Student: A tryptophan sits in a loop of the methionine sulfoxide reductase MsrB, at the site this nanobody faces.
The target sequence is: MSNDLKNMSESYWKEKLTPEQYQVCRLKGTERPFTGELYYNHKEGTYQCVACGEPLFYSDNKYDSGCGWPSFDDPVNKSNVEFHEDNSHGMHRVEVTCKNCGSHLGHVFDDGPRDTTGQRYCINSVSLKFQPKDQK
The starting nanobody is: QVQLVESGGGLVQPGGSLRLSCAASGFTFSDHYMSWVRQAPGEGFEWVSSIDSDGETYDGDSAKGRFTTSRDDAKNTLYLQMSNLQPEDTGVYYCATLDKDYDDQGRASWGQGTQVTVSS

Tutor: That is the target's W69, numbering each chain sequentially rather than by an antibody scheme. All structures and outcomes here are predictions, with no measured affinities behind them. Initially, the binder's CDR3 reaches W69 through L98 and Q105, while its framework residues V37, W47 and W110 surround the target's F34.

Student: What happens with S35→D in CDR1 and L98→F in CDR3?

Tutor: The pair is computed to be strongly unfavorable. Binder S35 starts against the target's F34, and L98 against its P33 and W69. The variant has no reliable pose, so the cause stays unclear, though a charge beside F34's ring could be costly.

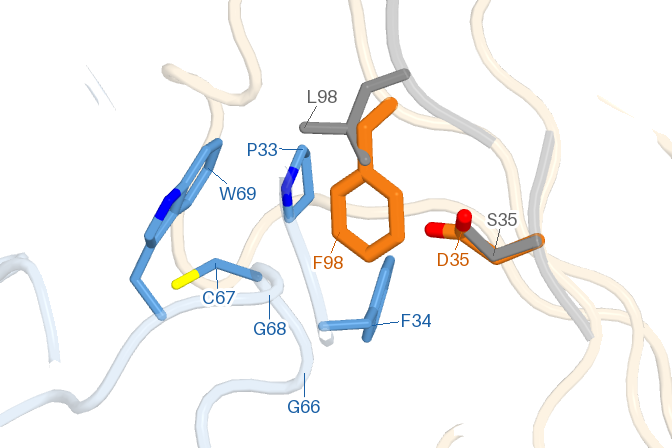
L98→F and S35→D, overlaid on the earlier pose near target P33, F34 and W69, with old side chains gray, new ones orange and target residues blue. Throughout, dashed lines are the polar contacts of just the one model drawn; the text goes by what most predictions agree on, which may be fewer bonds.

Student: And L98→W, Y102→K and D104→F, all in CDR3?

Tutor: They are computed to be unfavorable. Binder W98 adds the target's F34 and a hydrogen bond to its C67 backbone, and F104 adds target H89. But K102 only grazes target R32, where tyrosine rests against both R32 and P33. Binder W47 and Q105 also lose contacts, so the losses may outweigh the gains.

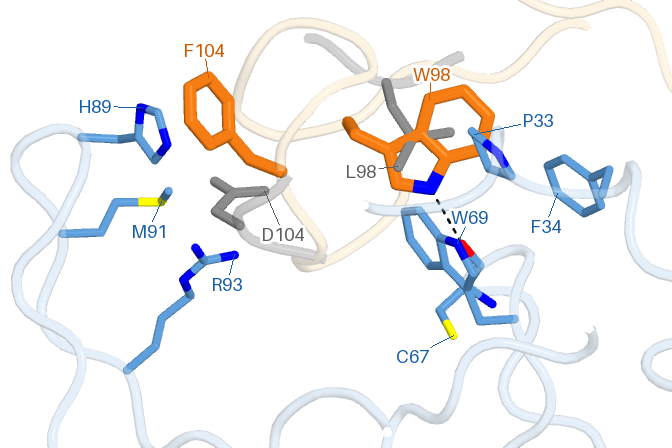
L98→W and D104→F near target F34, C67, W69 and H89.

Student: How about Y33→L and S35→G in CDR1, with R107→L in CDR3?

Tutor: The computed effect is very unfavorable, and no convincing complex forms. The original residues touch, respectively, the target's P33, its F34 and, faintly, its D111 and R120. Any of the mutations could be responsible.

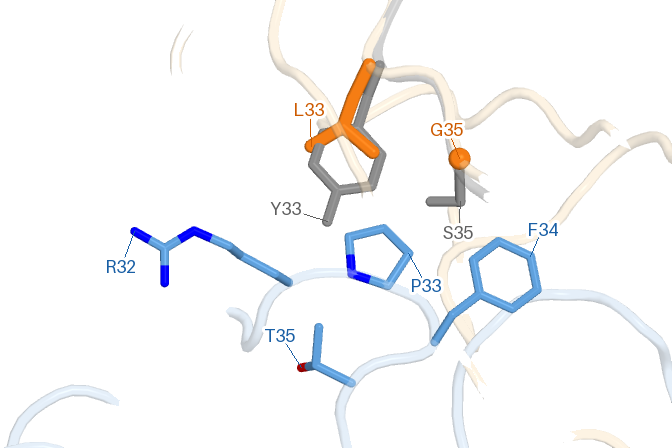
Y33→L and S35→G, overlaid on the earlier pose near target P33 and F34.

Student: What about Y58→R in CDR2 with R107→Y?

Tutor: This step is also computed to be strongly unfavorable. Binder Y58 lies against the target's R32, so an arginine there might be repelled, but without a dependable pose that is conjecture.

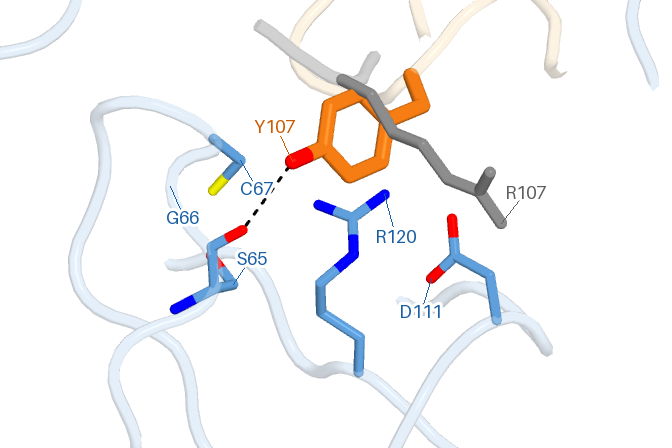
R107→Y near target D111 and R120.

Student: Suppose L98→F comes with Y102→G?

Tutor: That combination is computed to be unfavorable. Binder F98 keeps the target's P33 and W69 and adds F34 and C67, while G102 merely brushes the surface. Losing the tyrosine's cover over target R32 and P33 may cost more than the new ring supplies.

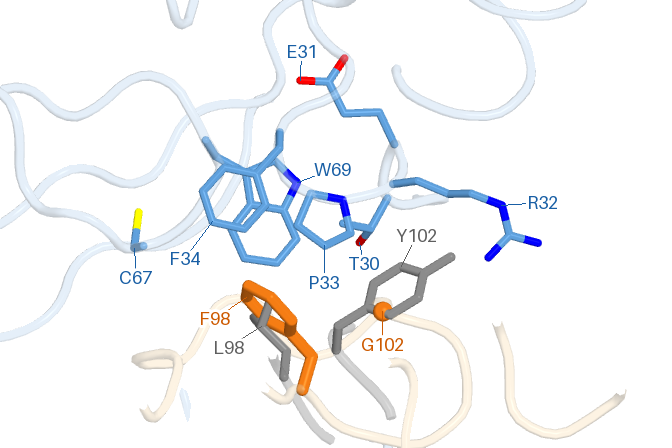
L98→F and Y102→G near target R32, P33, F34 and W69.

Student: And Y33→E, L98→I and D104→G?

Tutor: The computed result is unfavorable. Binder E33 trades the target's P33 for a salt bridge with R32, and I98 adds target F34. However, G104 gives up target M91, and binder Y102 leaves R32 and P33. A new charge pair need not repay lost packing.

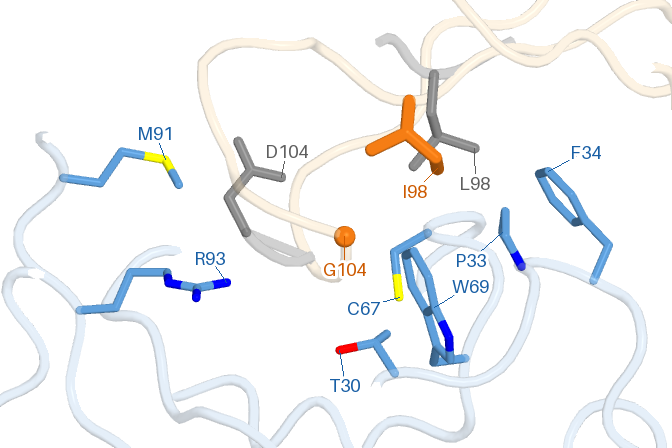
L98→I and D104→G near target F34, W69 and M91.

Student: What do D104→S and R107→Y do?

Tutor: They are computed to be heavily unfavorable, with no trustworthy pose. Binder D104 originally meets the target's M91. R107 hardly touches the target, so its contacts explain little, yet each variant replacing it so far fares badly.

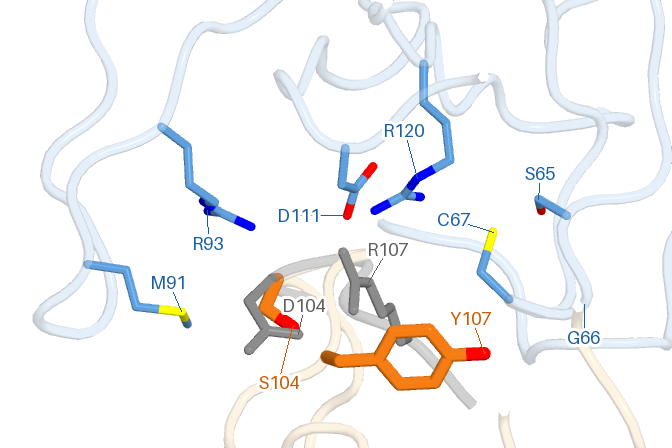
D104→S and R107→Y near target M91, D111 and R120.

Student: What about S50→P in CDR2 and Y102→R?

Tutor: By a wide margin, these are computed to be unfavorable. Binder S50 only skims the target's P33, but proline could distort its strand, and R102 would bring positive charge toward target R32. No settled pose emerges to check either idea.

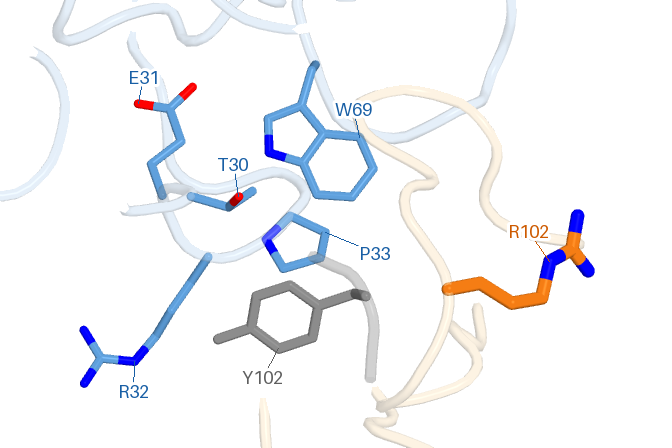
Y102→R, overlaid on the earlier pose near target R32 and P33.

Student: And Y102→E, Q105→H and A108→I in CDR3?

Tutor: Together they are computed to be strongly favorable, and this becomes the working design. Binder H105 keeps glutamine's neighbors, the target's T30, W69, F109 and C122, and its hydrogen bond to target H107. It also settles against target G106 and H107, and its backbone bond moves from target R120 to R93. A ring that can hydrogen-bond plausibly suits this partly aromatic, partly polar pocket.

Binder I108 keeps alanine's contact with the target's C67, reaches R120 and forms a backbone bond to D111. E102 has only faint contacts, so tyrosine is dispensable in this setting. Elsewhere, binder Y33 gains target C67 and W47 gains target D64, while D104 leaves target M91. No single mutation can take the credit.

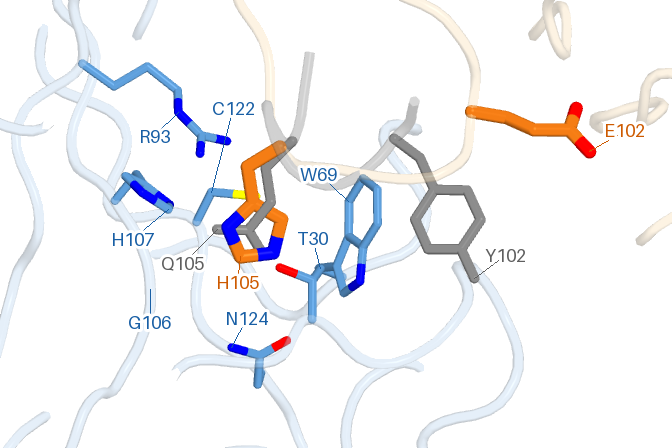
Q105→H and Y102→E, with target T30, W69, R93 and H107.

Student: From there, what about S35→N, D104→N and G106→I?

Tutor: The set is computed to be very unfavorable, leaving no credible pose. In the working design, binder S35 hydrogen-bonds to the target's G66 backbone, D104 bonds to target T30 and forms a salt bridge with R93, and binder G106 bonds through its backbone to target R120. The mutations remove that charge and may crowd the other sites.

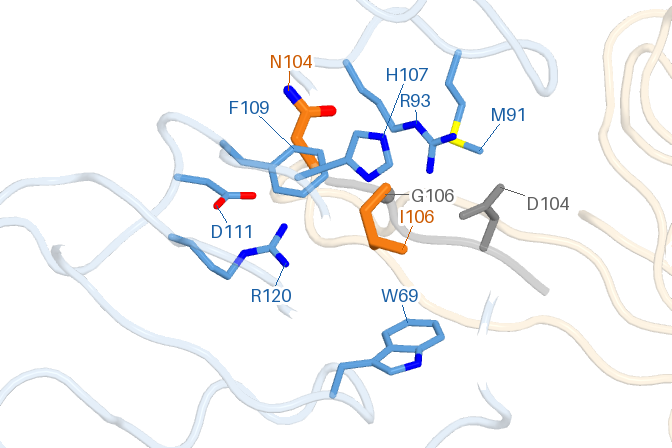
G106→I and D104→N near target R93, F109 and R120.

Student: And Y33→T with K100→G in CDR3?

Tutor: This pair is computed to be favorable and is carried forward in the working design. Binder T33 keeps the target's F34 but gives up P33 and C67, and binder L98 now meets C67. K100 touches target M91 but puts positive charge near target R93, whereas G100 makes no lasting contact. Relieving that repulsion may help, though neither mutation appears alone.

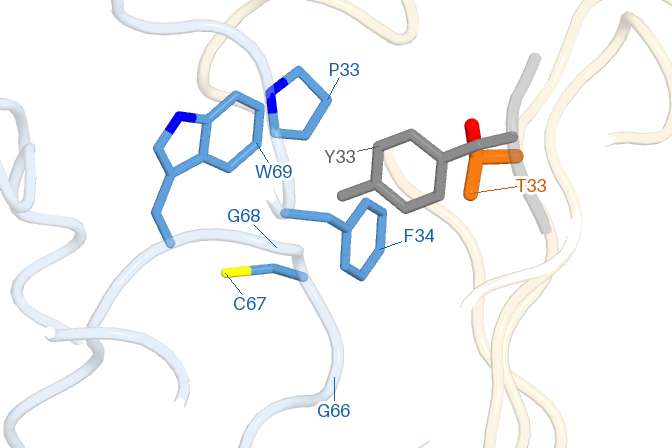
Y33→T near target P33, F34 and C67.

Student: What follows from L98→Y and G106→D?

Tutor: A large unfavorable change is computed. Binder L98 sits against the target's C67 and W69, and binder G106 bonds to target R120; the variant cannot be placed reliably. As with isoleucine, position 106 may lack room for a side chain, even an acidic one near arginine.

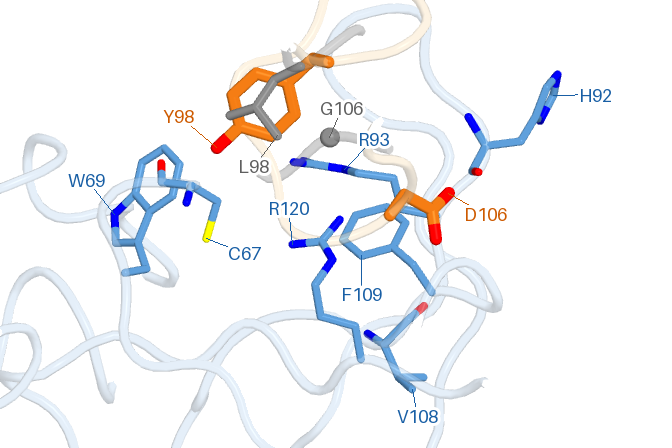
L98→Y and G106→D, overlaid on the earlier pose near target C67, W69 and R120.

Student: How about L98→F with H105→M?

Tutor: That is computed to be roughly neutral, so the working design stands. Binder F98 exchanges the target's W69 for G66. M105 loses the hydrogen bond to target H107 but still fills the pocket, extending to I123 and N124. Binder D104 loses its salt bridge. Extra packing may offset the missing polar interactions.

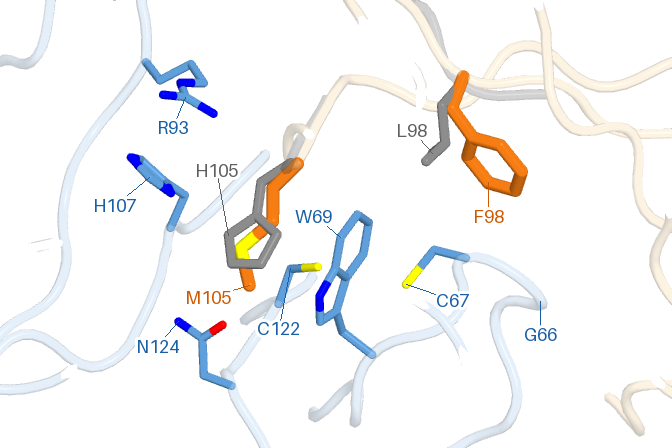
H105→M and L98→F near target C67, W69, H107 and N124.

Student: And Y58→W with D103→W in CDR3?

Tutor: These are computed to be strongly unfavorable. Binder position 58 leaves the target's F34 for R32 and a hydrogen bond to the P33 backbone. Position 103 goes from skimming target T30, E31, P33 and W69 to touching H89. The bulky rings seem to come with a shifted binder.

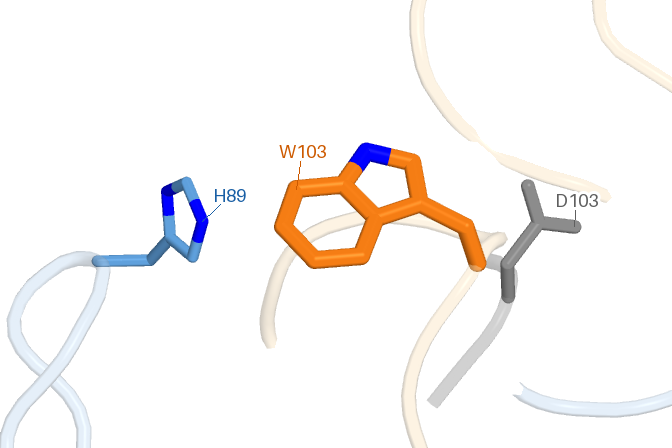
D103→W beside target H89, with the old binder overlaid on the new pose.

Student: What if Y58→W accompanies L98→I and I108→V?

Tutor: Again the computed outcome is very unfavorable. Binder W58 swaps the target's F34 for R32 and P33, I98 loses target C67, and V108 drops target D111 and R120 for C67. Binder T33 and S35 lose their holds too, and a new salt bridge from binder D52 to target R32 does not compensate. Tryptophan at 58 may disturb the fit around F34.

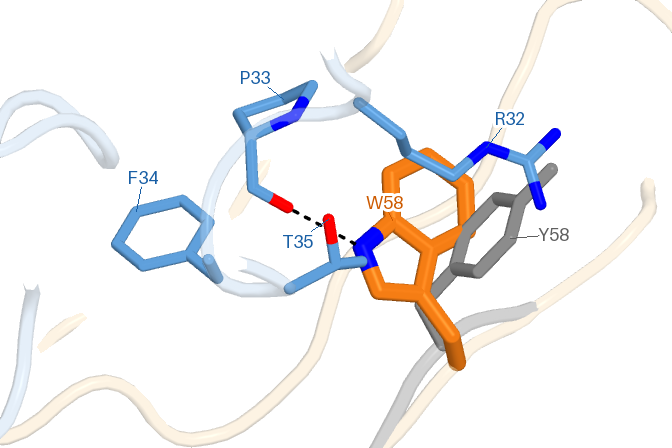
Y58→W near target R32, P33 and F34, with the old binder overlaid on the new pose.

Student: And S50→A, D103→Q and I108→V?

Tutor: The trio is computed to be unfavorable. Binder A50 keeps the target's F34, and Q103 stays peripheral. V108 retains the backbone bond to target D111 and the R120 contact, but no longer nestles against D111, while binder L98 loses target C67. Valine may be too short, though these small differences prove little.

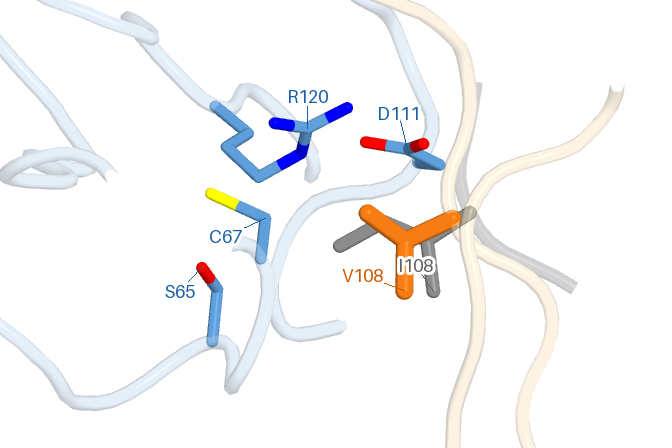
I108→V near target C67, D111 and R120.

Student: What about Y58→F, D103→G and I108→L?

Tutor: They are computed to make little difference, and are not kept. Binder F58 still meets the target's F34, suggesting the hydroxyl is expendable, and G103 remains marginal. L108 keeps the same target contacts as valine, so contacts alone don't separate those two. Binder D104 loses its salt bridge without an obvious overall cost.

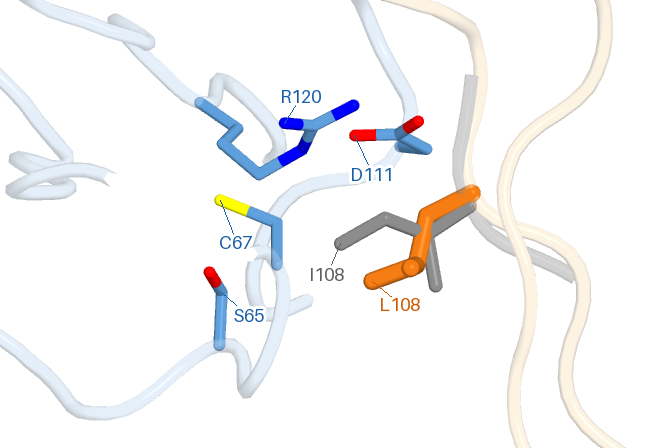
I108→L near target D111 and R120.

Student: And S35→Q with R107→F?

Tutor: This step is computed to be unfavorable. Binder Q35 touches the target's G66 without serine's hydrogen bond, and F107 keeps target F109 but loses arginine's salt bridge to D110. New contacts, including a bond from binder S50 to the G66 backbone, apparently fall short.

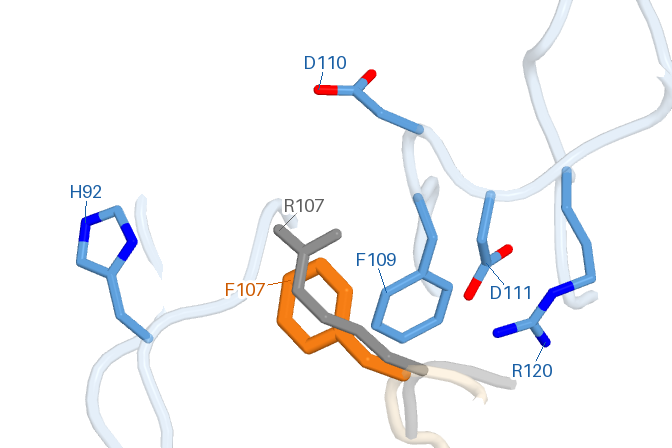
R107→F near target F109 and D110.

Student: Which design comes out best overall?

Tutor: The one carrying Y33→T, K100→G, Y102→E, Q105→H and A108→I. It is computed to be far more favorable than the start, with a confidently predicted interface.
Its sequence is: QVQLVESGGGLVQPGGSLRLSCAASGFTFSDHTMSWVRQAPGEGFEWVSSIDSDGETYDGDSAKGRFTTSRDDAKNTLYLQMSNLQPEDTGVYYCATLDGDEDDHGRISWGQGTQVTVSS

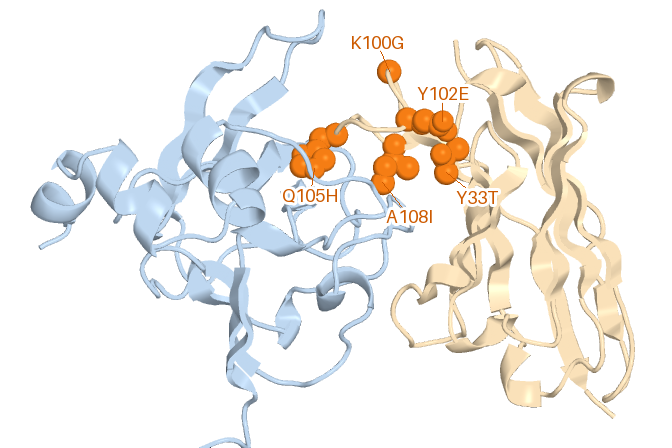
The whole final complex, with the target pale blue, the binder pale orange and the changed side chains as orange spheres.

Student: So what does this target want from a binder?

Tutor: The predictions favor a CDR3 that fills the pocket formed by the target's T30, W69, H107, F109 and C122, using histidine or perhaps methionine at binder position 105. Around it, they favor glycine at 106, arginine at 107 to pair with target D110, and isoleucine or leucine at 108 by target D111 and R120. Binder L98 covers target C67 and W69, with phenylalanine tolerated in one setting. Binder D104 complements target R93, although that salt bridge seems dispensable.

The target's F34 anchors another patch, met by binder T33, W47, S50 and a tyrosine or phenylalanine at 58, while the small, polar S35 bonds to the target's G66 backbone.

The predictions argue against replacing binder S35, G106 or R107, against tryptophan at 58 or valine at 108, and against positive charge at 100 or 102, near the target's arginines. Because the mutations always come in groups, each of these preferences is an inference.